Engineer: How does a binder cover exposed hydrophobic side chains while accommodating the charges around them? That is the problem at this site on a GFA family protein from a Myxococcales bacterium.

The target sequence is: MSGLSGHCHCGQCKYSVEHEGVFHFCCSCESCTRLSAGGRLLGISVPDETFKSEGPLKLYAYPGGSGEQIELSFCGNCSSQLFARPLQHKGIVILRAGTLDKGIGFKPRKFIFVDEGYDWDLHSF

The starting minibinder, 85 residues long, is: NKKRKKMKRVVKRVIKKFLKRRGLKVERITEFGMSDNERVVIVTAKKGDETVTYTFVAKRKGKFYYIDIFRENEDEPRKLKVKAQ

Folding the sequences together gives this model.
């Protein structure tokens, strides 16, 4: 079965997923724009039970748009942001597509919360 | 907030009707995000031994809610238009 995998810039943090991804998306909510520092989050949702990670991960918890605590996991050595989990409604992990191993496809199916994004963040050129 | 509460009720109703018509039972609902005009909900549902996950993206525009329903492993969403009450 095809799956997903990724790693941080320094290679110390890695993840693997026994699933192709439930939903590929781009998100421009206020938290996603701020945390990405690139205007939007490029994300893939996967079932938590299919997900494994390893390495010196650090955690940053913040309230999401629904008020639920979100736990962002990033590499403690190189700061790469790899994935996040909602803490109150467990079962889903959101991967950062920019950490996918090369050769793994990313095809976003929806732009969400576009109205909260930057006006300079065009969804086409 | 009143807009968010109304949108929650509408989306909840849509989810229930959508799953019932397909003989699916809810296993887990994950609130991905919400604003005044948009809500994203991930629903994992079962029919017998089969599990399927849907992502509901609801946007309010004027007097209507526009709801895209994405099934895992399908390219095209089902699209619904629902009156705001």
């Amino acid at each position: 079965m095809s799956g997903l995998s990724g790693h941080c810039h320094c290679g110390q943090c890695k993840y693997s997923v026994e699933h192709e991804g439930v939903f590929h998306f781009c998100c421009s909510c206020e938290s996603c724009t701020r945390l990405s520092a690139g205007g939007r989050l490029l994300g893939i949702s996967v079932p938590d039970e299919t997900f494994k990670s390893e390495g010196p991960l650090k955690l940053y918890a913040y309230p999401g748009g629904s008020g639920e605590q979100i736990e962002l996991s990033f590499c403690g050595n190189c700061s790469s942001q790899l994935f996040a989990r909602p803490l109150q409604h467990k079962g889903i992990v959101i991967l950062r597509a920019g950490t996918l191993d090369k050769g793994i496809g990313f095809k976003p199916r929806k732009f969400i919360f576009v109205d909260e994004g930057y006006d300079w963040d065009l969804h086409s050129f | 907030n009143k807009k968010r509460k109304k949108m929650k009720r509408v989306v909840k109703r849509v989810i229930k009707k959508f799953l019932k018509r397909r003989g699916l039972k809810v296993e887990r609902i994950t609130e991905f995000g919400m604003s005044d005009n948009e809500r994203v909900v991930i629903v994992t549902a079962k029919k017998g031994d089969e599990t399927v996950t849907y992502t509901f993206v609801a946007k309010r525009k004027g007097k209507f809610y526009y709801i895209d329903i994405f099934r895992e492993n399908e390219d095209e969403p089902r699209k619904l238009k629902v009156k705001a009450q």

Analyst: Every structure and binding outcome here is computed, not measured. Each design is compared with the baseline, the best one so far.

Engineer: Weaker or stronger: the binder with M34S, S35V and T55D?

Analyst: Much weaker, as predicted, with no reliable pose. Binder Ser35 and Thr55 originally touch target Phe113 and Phe23. A carboxylate beside Phe23 may be costly, but the substitutions cannot be separated.

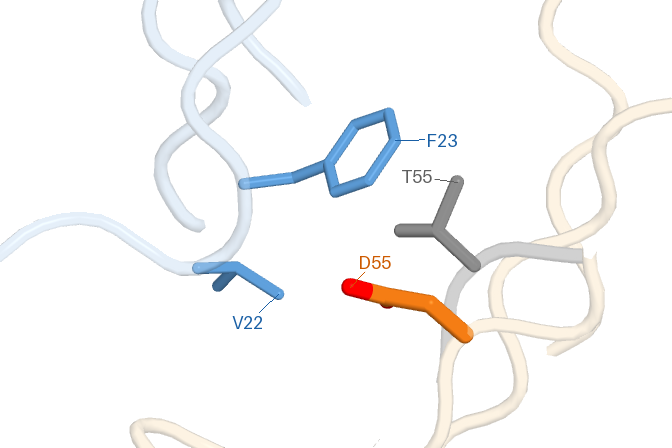
T55D near target Val22 and Phe23, with the old side chain gray, the new one orange and target residues blue. Throughout, dashed lines are the polar contacts of just the one model drawn; only those that persist from model to model count as bonds in the text.

Engineer: Would E31V, E38D and R71E make binding worse or better?

Analyst: Far worse, in the model, and the binder's placement is uncertain. Its original Glu31 touches target Ser66, while Glu38 and Arg71 hydrogen-bond to target Phe113 and Arg109. The shorter Asp38 might not reach Phe113's backbone.

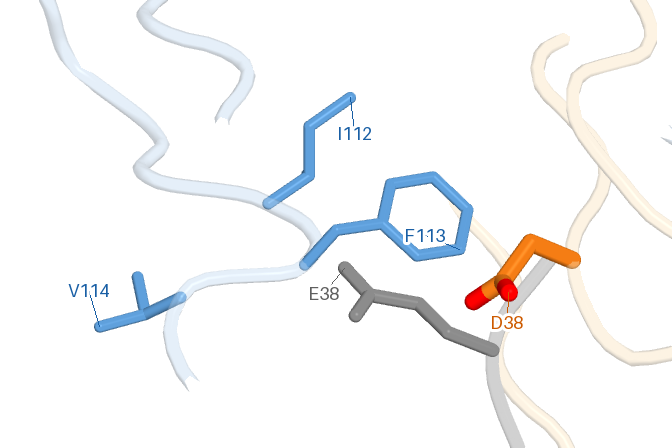
E38D near target Ile112, Phe113 and Val114.

Engineer: What is your best estimate for R28K, E38R and V40I?

Analyst: They weaken binding greatly, by this estimate, again leaving no dependable pose. In the baseline, binder Arg28 bonds to target Lys90's backbone, and Glu38 and Val40 lie against target Ile112 and Phe113. Larger side chains may crowd that pair.

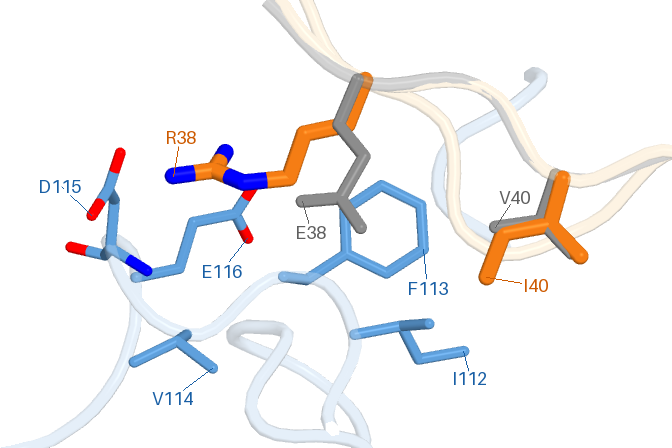
E38R and V40I laid onto the earlier pose, near target Ile112, Phe113 and Asp115.

Engineer: Predict the effect of S35N, T53Y and N73G on complex formation.

Analyst: It is predicted to be favoured, and this becomes the baseline. Binder Asn35 keeps serine's contact with target Phe113 and adds a hydrogen bond to Glu116. Tyr53 keeps threonine's contact with target Val22 while reaching Pro47 and hydrogen-bonding to Glu49. Both plausibly gain from longer reach. Binder position 73 has no lasting contact either way.

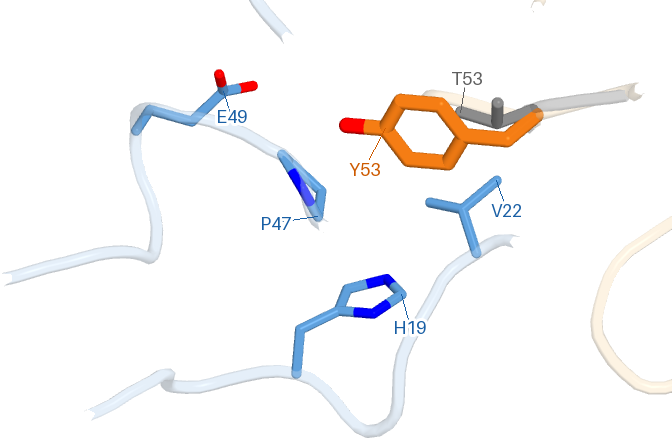
T53Y near target Val22, Pro47 and Glu49.

Engineer: Does the F32L, D68E, D75P variant lose affinity?

Analyst: No, it gains a lot of predicted affinity, so all three carry forward too. Binder position 32, on the first strand, keeps target Phe25 and Ile94 but trades Ile112 for Phe23. Glu68 preserves the salt bridge to target Lys110, and Pro75 the backbone bond to Arg109. Binder Glu31 gains hydrogen bonds to target Ser66. Leucine may seat the strand better, or proline may stiffen the loop.

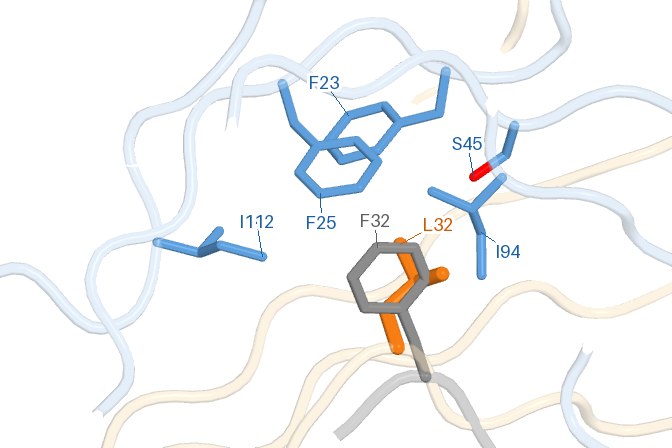
F32L among target Phe23, Phe25, Ile94 and Ile112.

Engineer: What would you expect from L32M, E38P and F70L?

Analyst: Expect much weaker binding. Binder Met32 keeps leucine's partners, but Pro38 loses the hydrogen bond to target Phe113 and could distort the second strand. Leu70 retains target Arg109 while giving up Phe23 and Lys110.

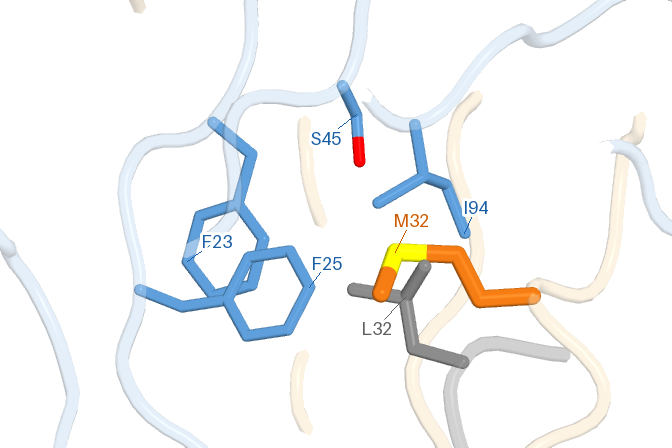
L32M near target Phe23, Phe25 and Ile94.

Engineer: Weaker or stronger with V40N, T55Y and E72V?

Analyst: Far weaker, by prediction. Binder positions 40 and 55 keep their partners, and Val72 swaps an unfavourable approach to target Glu20 for contact with Val22. Yet binder Leu32 loses target Phe23, and Val57 loses Ile112. Perhaps polar Asn40 or bulky Tyr55 unsettles the hydrophobic centre.

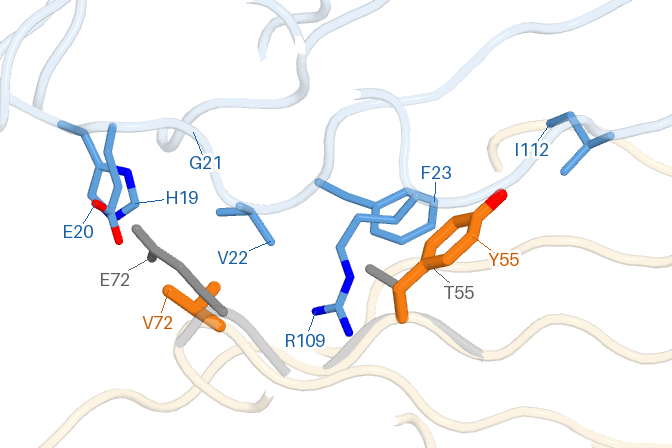
E72V and T55Y near target Glu20, Val22 and Phe23.

Engineer: Would R4Q, N35M and F70E make it worse or better?

Analyst: Much worse, as modelled. Binder Gln4, in the helix, loses arginine's bond to target Gly65, and Met35 loses the bond to Glu116. Glu70 forms salt bridges with target Arg109 and Lys110 but abandons Phe23. The new charge pairs evidently do not offset the combined losses.

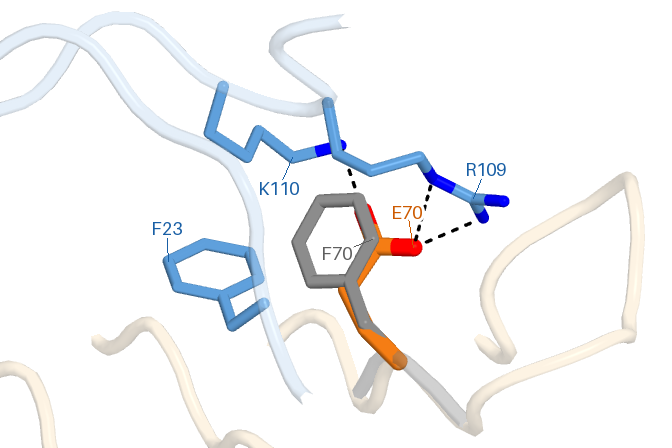
F70E near target Phe23, Arg109 and Lys110.

Engineer: Do E31K, E72N and P77I strengthen, weaken or preserve binding?

Analyst: They weaken it, by this estimate. Binder Lys31 touches target Ser66 without glutamate's hydrogen bonds. Asn72 removes the like charge near target Glu20, and Ile77 loses a marginal contact with Arg109. The binder's loop also gives up its backbone bonds to Arg109, which a new one to Val22 may not repay.

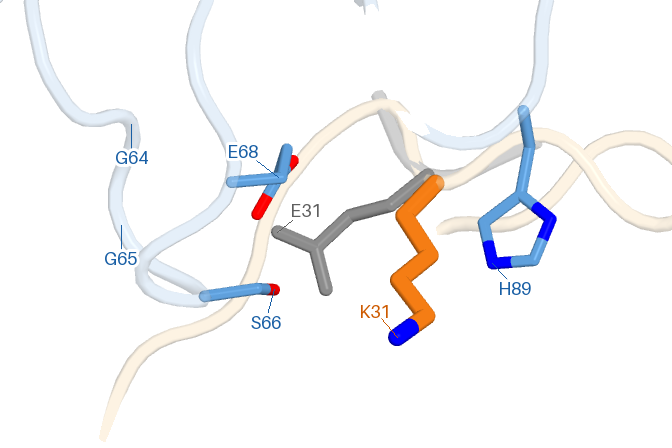
E31K near target Gly65 and Ser66.

Engineer: How would L32K, G33D and F70T affect complex formation?

Analyst: It is predicted to be strongly disfavoured, without a trustworthy pose. Lysine replaces a binder leucine nestled among hydrophobic target residues, aspartate replaces a glycine grazing Phe113, and threonine removes the ring against Phe23. Burying charge is a plausible cost.

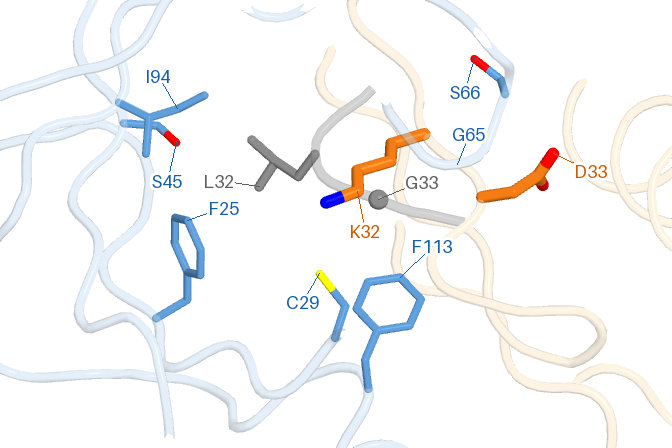
L32K and G33D laid onto the earlier pose, near target Phe25, Ile94 and Phe113.

Engineer: Does the R4K, K59R, F70K variant lose affinity?

Analyst: Yes, a great deal of predicted affinity. Binder Lys4 keeps the bond to target Gly65, and Arg59 adds one to Phe111's backbone while staying near Lys110. Lys70, however, loses all of phenylalanine's steady contacts, and binder Arg71 and Glu74 release target Arg109. That positive patch may repel another lysine.

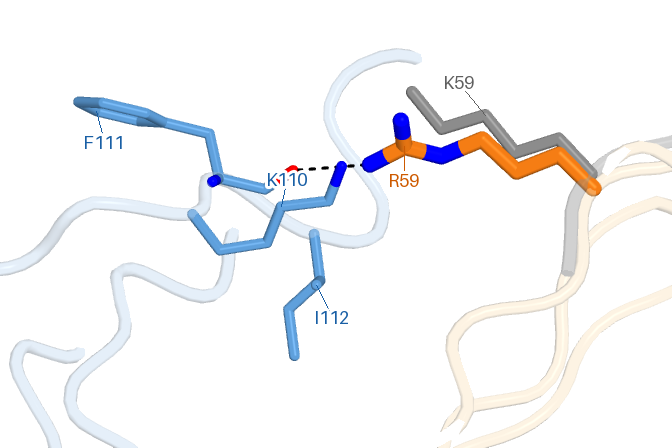
K59R near target Lys110, Phe111 and Ile112.

Engineer: What would you expect with R28N, G33N and E38L?

Analyst: Weaker binding, likely. Binder Asn28 bonds to the backbone of target His89 and Lys90 but covers less of that loop than arginine. Asn33 gains a bond to target Gly65, while Leu38 loses the one to Phe113. Binder Tyr53 and Val57 also shed contacts, so the cost may be spread out.

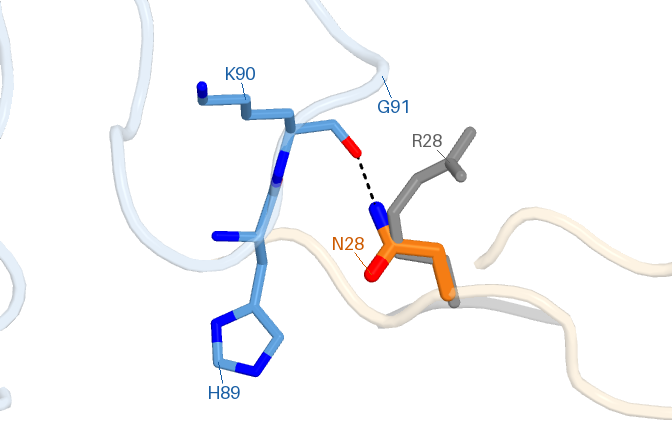
R28N near target His89, Lys90 and Gly91.

Engineer: Weaker or stronger with I42V, E68K and F70M?

Analyst: Weaker, in the prediction. Binder Val42 keeps target Ile92 but loses Val22. Lys68 turns the salt bridge with target Lys110 into a probable repulsion, and Met70 loses Lys110 while retaining Phe23 and Arg109.

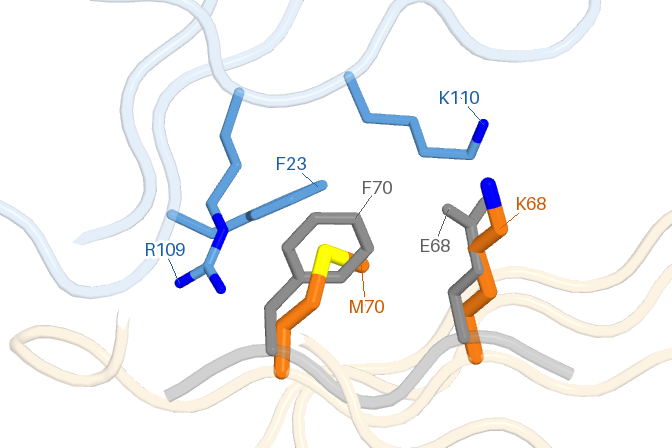
F70M and E68K near target Phe23, Arg109 and Lys110.

Engineer: Would L32F, K59E and P77V be worse or better?

Analyst: Worse, as computed. Binder Phe32 gains target Ser45 and Ile112 but loses Phe23, and neighbouring Glu31 no longer hydrogen-bonds to target Ser66. Glu59 removes a like charge near target Lys110 without forming a steady contact. Val77, like proline, only brushes Arg109.

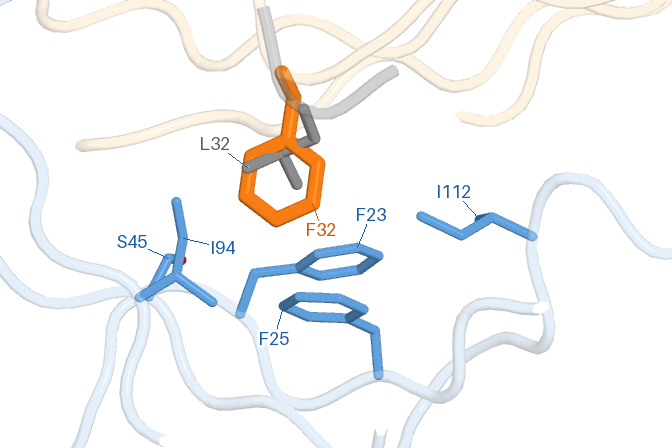
L32F among target Phe23, Phe25, Ser45 and Ile112.

Engineer: What is your estimate for L32F with P75D and E76K?

Analyst: They weaken binding greatly, by this estimate. Binder Asp75 keeps the backbone bond to target Arg109, and position 76 remains peripheral. Phe32 again loses target Phe23, and the Ser66 bonds again vanish, suggesting leucine fits better. The contacts don't explain the larger drop.

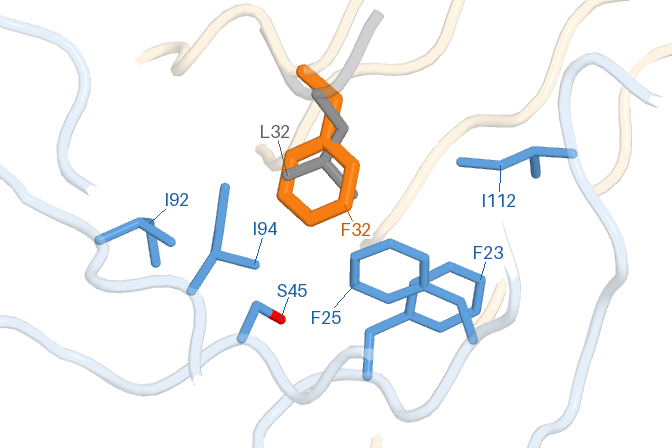
L32F near target Phe23, Phe25, Ser45 and Ile94.

Engineer: Predict the effect of K3L, K25R and I42V on complex formation.

Analyst: It is predicted to be about unchanged, so the baseline stays. Binder positions 3 and 25 have no lasting target contact before or after. Val42 again keeps target Ile92 and loses Val22, and binder Leu32 loses target Phe23. This tolerance suggests that E68K, F70M or both caused the earlier decline.

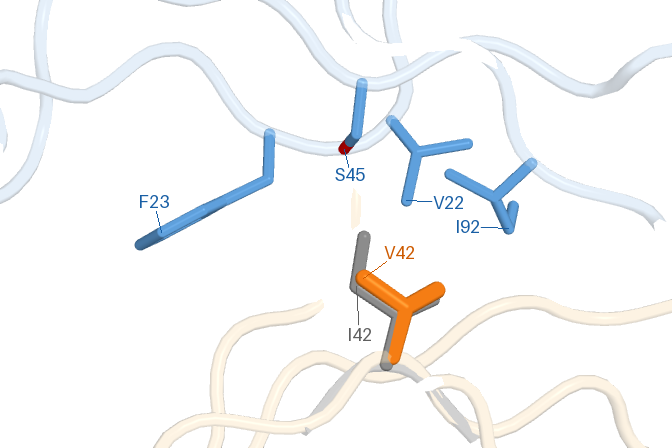
I42V near target Val22 and Ile92.

Engineer: Which design is best overall?

Analyst: The one carrying F32L, S35N, T53Y, D68E, N73G and D75P. It is predicted to bind far better than the start, with a confidently modelled interface.

Its sequence is: NKKRKKMKRVVKRVIKKFLKRRGLKVERITELGMNDNERVVIVTAKKGDETVYYTFVAKRKGKFYYIEIFREGEPEPRKLKVKAQ

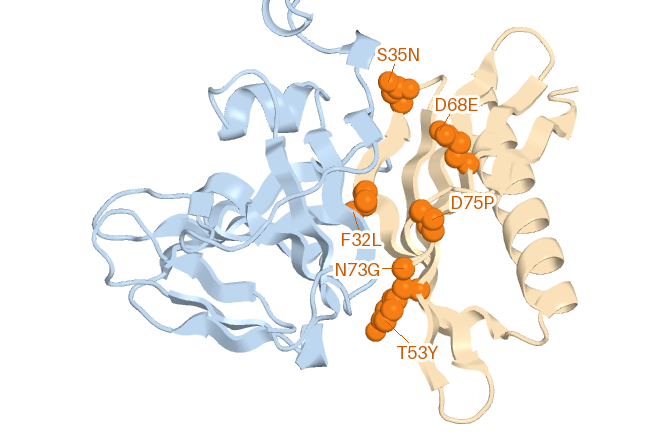
The final complex, with the target pale blue, the binder pale orange and side chains that differ from the start as orange spheres.

Engineer: So what does this target want from a binder?

Analyst: Substitutions came in groups, so individual preferences are inferences. The predictions favour an uncharged centre, with binder Leu32, Val40, Thr55 and Val57 covering target Phe23, Phe25, Ile94, Ile112 and Phe113, and isoleucine or valine at binder position 42. They also favour the aromatic ring of binder Phe70 against target Phe23, Arg109 and Lys110; every design replacing it fares worse.

Around that centre, they favour polar side chains with enough reach. Binder Glu31 pairs with target Ser66, Asn35 with Glu116, Tyr53 with Glu49 and Glu68 with Lys110. Binder Arg28 and Glu38 bond to the target's backbone, while the binder's loop backbone holds target Arg109.

The predictions argue against charge or extra bulk in the centre, lysine at binder position 68 or 70, and trading hydrophobic contact for salt bridges.